Antibody variants against a DUF3892 domain-containing protein

Target, a DUF3892 domain-containing protein from Enterobacterales: MSEHQVLCINKSNRQSAHERITHIGGKNADGTRWKLTQQEAISGIESGKWRFYVNAGGHSVWVIVAVSASGNKYLKTQNDGEQPNNLLSLPECA

Starting antibody Fv, with heavy (HC) and light (LC) chains each numbered sequentially: VH: EVQLVQSGAEVKKPGSSVKVSCKASGGSFSLVAISWVRQAPGQGLEWMGVIFPKKGTTNYAQKFQGRVTITADESTSTAYMELSSLRSEDTAVYYCARPAEDKDAGSLAYWGQGTLVTVSS VL: NFMLTQPHSVSESPGKTVTISCTRSSGSIGRSEVQWYQQRPGSAPTTVIYEGSNRPSGVPDRFSGSIDSSSNSASLTISGLKTEDEADYYCQSYDSSTNYLVFGGGTKLTVL

All structures and binding effects described here are computed, and none has been measured.

1. HC K103 forms a salt bridge with target E82 and a backbone hydrogen bond with target A69, while HC D102 only grazes E82. What follows from HC D102E together with HC K103E? Prediction: A large loss, so the starting sequence remains the working design. The variant cannot be placed reliably on the target. Reversing the charge that faces E82 probably creates repulsion, although the swaps are not tested separately.

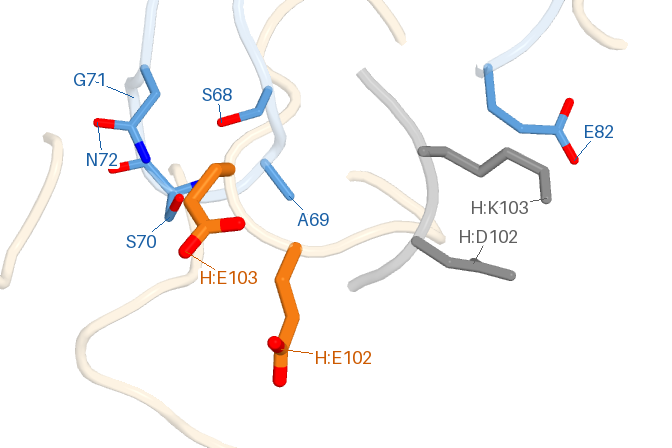
HC K103E and D102E laid onto the earlier pose near target S68 to N72 and E82, with old side chains gray, new ones orange and target residues blue. Throughout, dashed lines are the polar contacts of just the one model drawn; the text follows the consensus of the predictions, so the two can differ.

2. LC S96, in CDR-L3, makes only faint contact with target I64 and V65. How does LC S96V fare? Prediction: It scores above the working design and is kept. Valine rests against target V65, A66 and V67, suggesting that it helps by covering this nonpolar strand. Other contacts shift too: LC E51 gains a salt bridge with target K76, while HC F52 loses touch with V67.

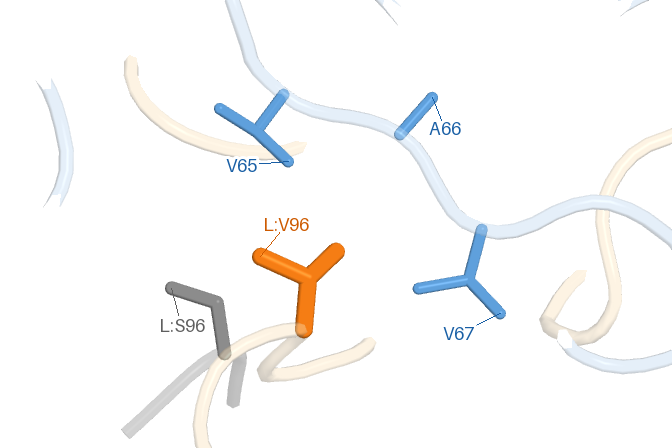
LC S96V beside target V65, A66 and V67, with the old binder laid onto the new pose.

3. LC R31, in CDR-L1, lies near the similarly charged target R51, and LC V96 covers target V65 to V67. What do LC R31Q and LC V96M do together? Prediction: The pair comes out far behind and is dropped. No dependable binding arrangement emerges. Methionine may be too long for the site, or the arginine may matter despite its charge.

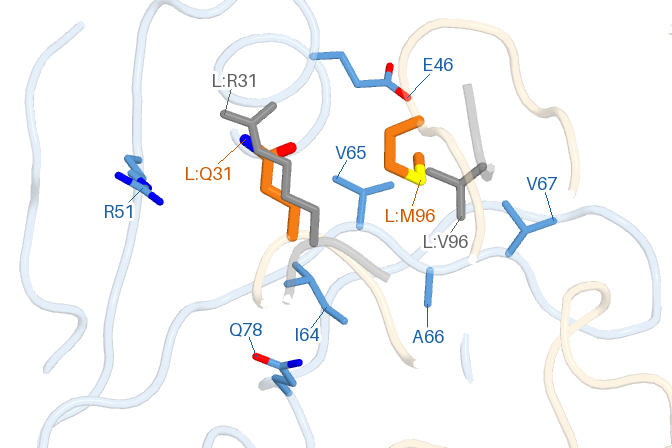
LC V96M and R31Q with target E46, R51, I64 to V67 and Q78.

4. HC L31, in CDR-H1, now just brushes target A69 and S70. What is the effect of HC L31N? Prediction: A gain, and the swap joins the working design. N31 makes a backbone hydrogen bond with S70, while HC V32 loses its packing against A69. Leucine makes the same bond in the starting design, so the benefit may instead come from placing a polar side chain at a lightly buried position.

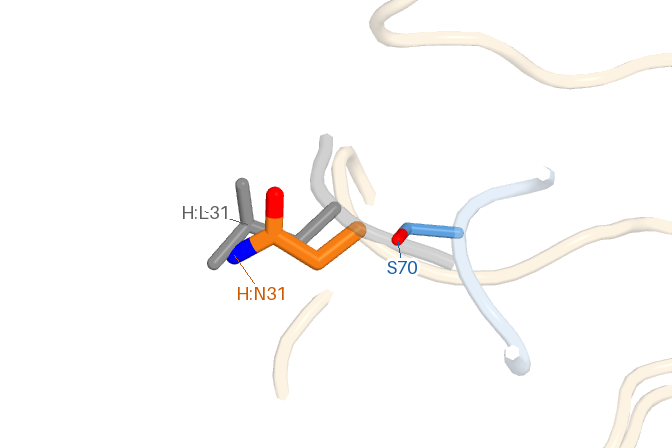
HC L31N beside target S70.

5. LC N54, in CDR-L2, hydrogen-bonds to target N79. How does LC N54D compare? Prediction: It scores below the working design, so asparagine stays. Aspartate still bonds to N79, and the contacts do not explain the loss. One possibility is that the added charge is costly to withdraw from water.

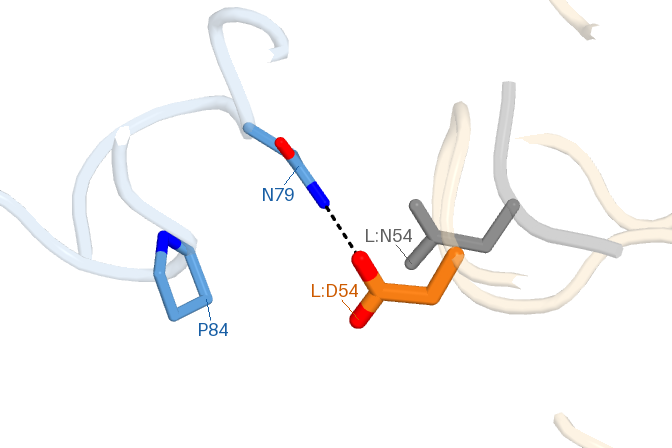
LC N54D with target N79 and P84.

6. HC F52, in CDR-H2, lies against target S70 and G71, and LC Y94, in CDR-L3, against target V67. What happens with HC F52L plus LC Y94L? Prediction: The swaps are expected to destabilize the complex greatly, and neither is kept. The variant has no trustworthy pose. Leucine may fail to replace the broad surface of an aromatic ring at either position or both.

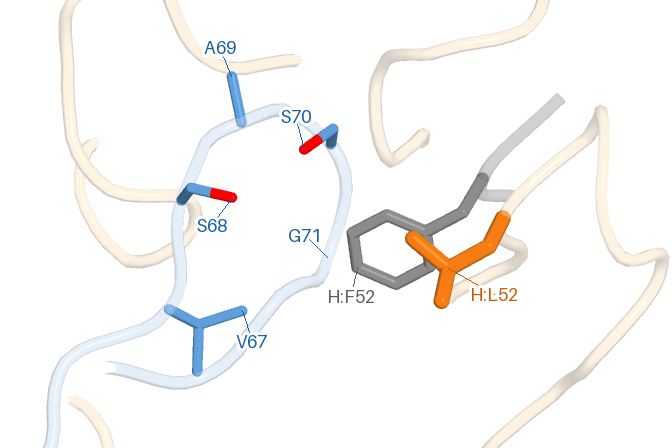
HC F52L beside target V67 to G71.

7. LC G52, in CDR-L2, has no consistent contact with the target. What does LC G52N bring? Prediction: It comes out ahead and is carried forward. The asparagine hydrogen-bonds to the backbone of target N79. It probably helps by offering this loop a neutral polar group where glycine has no side chain.

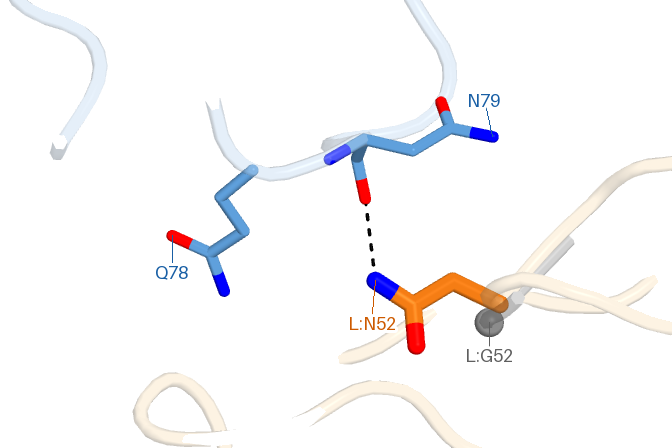
LC G52N with target Q78 and N79.

8. HC A105, in CDR-H3, shares a backbone hydrogen bond with target V67. Where does HC A105N rank? Prediction: Below the working design, which keeps alanine. Asparagine preserves the bond and adds packing against V67, and LC V96 reaches target E46, but HC K55 no longer rests on target G71. The larger side chain may nudge the surrounding loops into a poorer fit despite the added contacts.

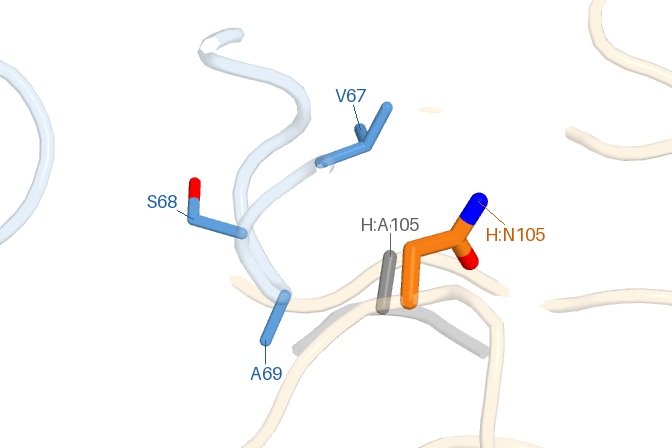
HC A105N beside target V67, S68 and A69.

9. In CDR-H3, HC D104 sits against target V67 and Y74, hydrogen-bonds to Y74 and forms a salt bridge with target K76. HC A100 hardly reaches target A69. What comes of HC A100V with HC D104L? Prediction: A large loss, and both swaps are discarded. V100 stays marginal, while L104 touches Y74 but makes none of aspartate's polar bonds. LC E51 also loses its bridge to K76. The missing carboxylate is the likelier cause, though this step does not isolate it.

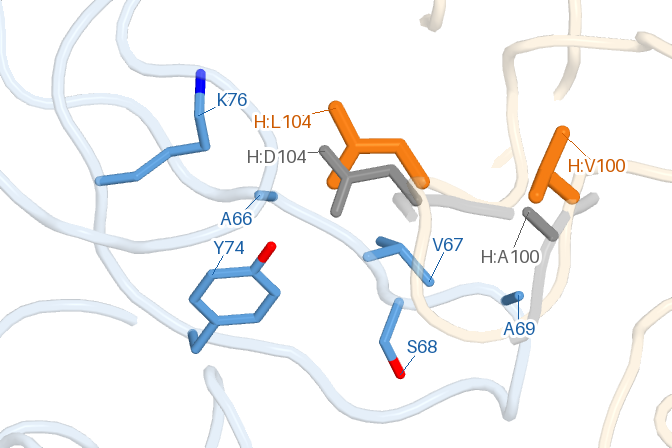
HC D104L and A100V with target A66 to A69, Y74 and K76.

10. HC D104 thus keeps its bonds to target Y74 and K76. What does HC D104F do alone? Prediction: It scores far below the working design and is set aside. The ring meets target A66 and V67, but the hydrogen bond and salt bridge disappear, and LC V96 slips off target V65. Nonpolar contact apparently cannot replace those polar interactions.

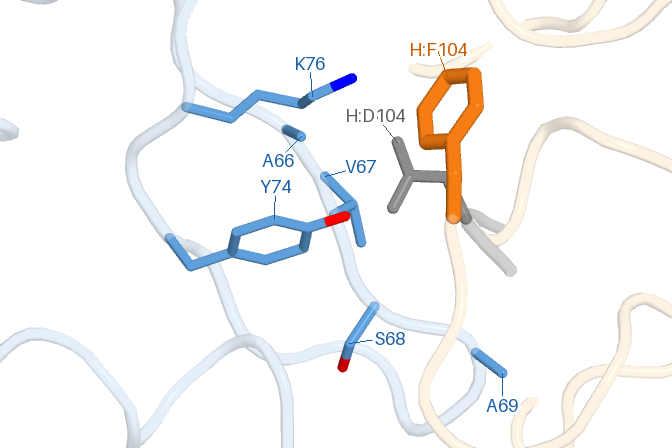
HC D104F with target A66 to A69, Y74 and K76.

11. LC G30, in CDR-L1, bonds through its backbone to target Q78, and LC V96 lies along target V65 to V67. How do LC G30D and LC V96S fare together? Prediction: They come out ahead and both enter the working design. D30 settles against target W62. The restored S96 touches V65, hydrogen-bonds to target E46 and bonds through its backbone to target K73. Since valine outranks serine in step 2, D30 may supply the gain or help serine sit differently, but their contributions cannot be separated.

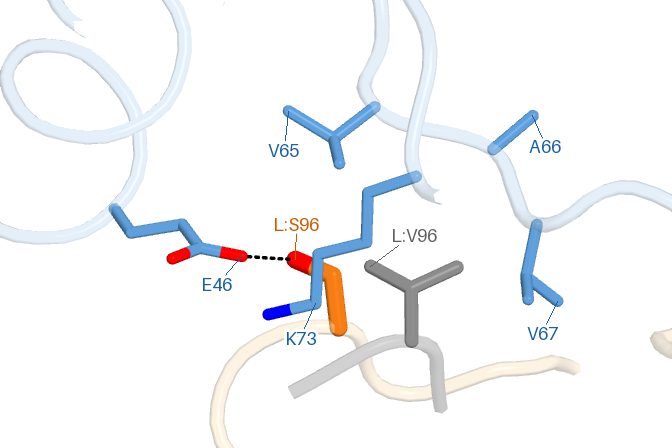
LC V96S with target E46, V65 to V67 and K73.

12. HC A105 pairs with the backbone of target V67 and now contacts target A69, while LC N52 bonds to the backbone of target N79. What results from HC A105R and LC N52D? Prediction: The pair falls far behind and is not retained. Its placement on the target is uncertain. Arginine may crowd the close backbone pairing, and aspartate lacks asparagine's side-chain hydrogen bond donor, so either could be responsible.

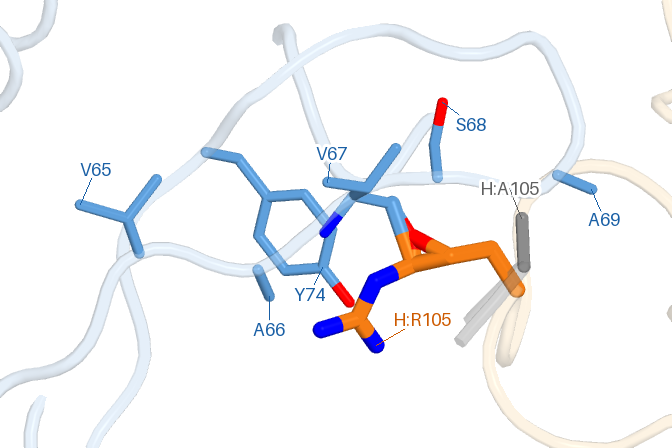
HC A105R with target V65 to A69 and Y74.

13. HC V32, in CDR-H1, skims target A69, while HC D104 engages target V67, Y74 and K76. What about HC V32L combined with HC D104P? Prediction: A loss, leaving the working design unchanged. L32 remains peripheral, and P104 contacts only target A66. HC K103 loses its backbone bond to A69, and LC E51 its bridge to K76. Removing the carboxylate probably hurts again, though the contacts do not explain why the penalty is smaller than in steps 9 and 10.

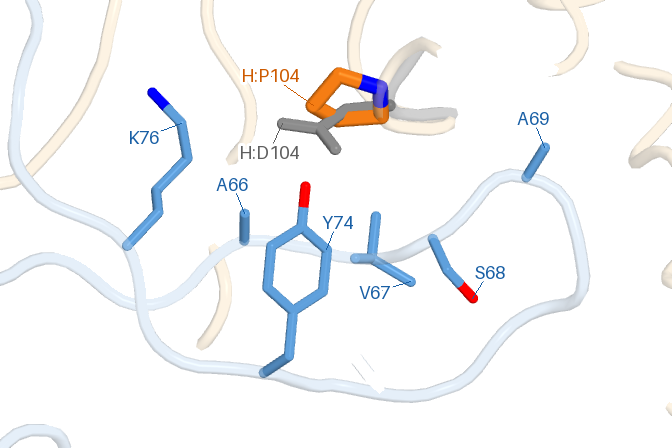
HC D104P with target A66 to A69, Y74 and K76.

14. HC D104 offers target Y74 a hydrogen bond partner and target K76 an opposite charge. How does the polar swap HC D104H perform? Prediction: It is expected to destabilize the complex severely, so aspartate stays. Histidine leans on K76 without a salt bridge or a bond to Y74, and LC E51 loses its own bridge to K76. Polarity alone seems insufficient without the negative charge and compact shape.

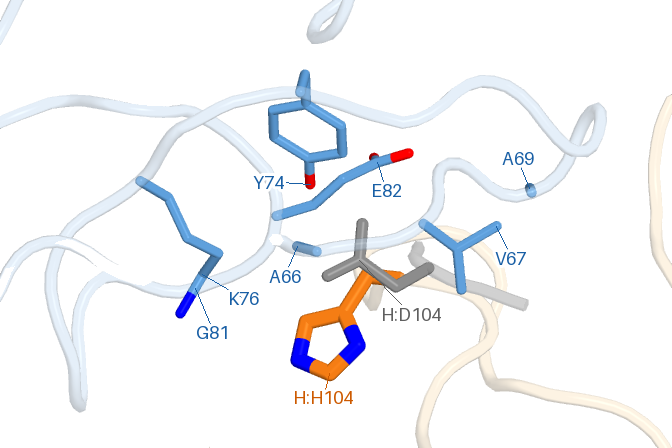
HC D104H with target A66, V67, A69, Y74, K76, G81 and E82.

15. HC A33, in CDR-H1, makes a backbone hydrogen bond with target A69. What does HC A33G do? Prediction: It scores about level with the working design and is not adopted. Glycine keeps the bond, and HC K55 regains its packing against target G71. The methyl group appears to matter little to this main-chain contact.

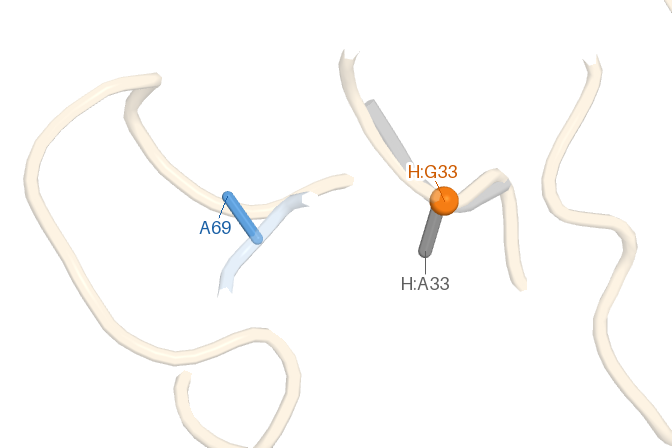
HC A33G beside target A69.

The best design overall carries HC L31N, LC G30D and LC G52N, with LC 96 back at serine. It comes out far ahead of the start in the prediction, with a confidently modelled interface.

Its sequence: VH: EVQLVQSGAEVKKPGSSVKVSCKASGGSFSNVAISWVRQAPGQGLEWMGVIFPKKGTTNYAQKFQGRVTITADESTSTAYMELSSLRSEDTAVYYCARPAEDKDAGSLAYWGQGTLVTVSS VL: NFMLTQPHSVSESPGKTVTISCTRSSGSIDRSEVQWYQQRPGSAPTTVIYENSNRPSGVPDRFSGSIDSSSNSASLTISGLKTEDEADYYCQSYDSSTNYLVFGGGTKLTVL

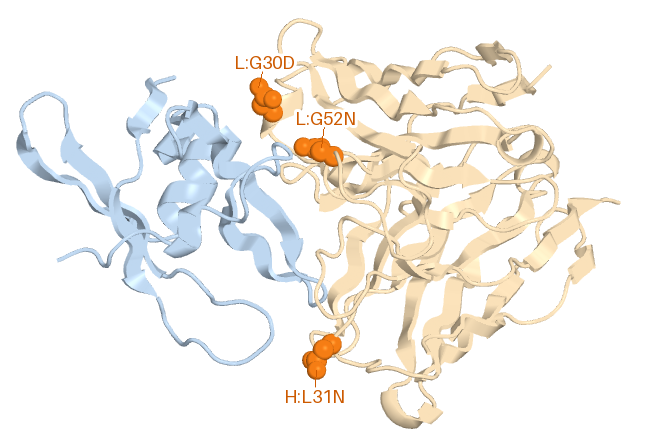
The whole final complex, with the target pale blue, the binder pale orange and side chains that differ from the start as orange spheres.

The predictions favor, most clearly, aspartate at HC 104, facing target Y74 and K76, with LC E33 and E51 also pairing with that lysine. Around target V67 to G71, they favor close backbone pairing through HC 33, 103 and 105. Alanine and glycine serve similarly at HC 33, and alanine is preferred at HC 105. Evidence from paired swaps also supports keeping HC K103 and the aromatic rings of HC F52 and LC Y94.

Neutral amides are favored at LC 52 and 54, beside target N79, and at HC 31, beside target S70. LC 96 does well as valine against target V65 to V67, and better as serine reaching target E46 when accompanied by LC D30 against target W62. The predictions argue against removing the carboxylate at HC 104, enlarging HC 105, or placing acidic side chains at LC 54 and, less certainly, LC 52 and HC 103.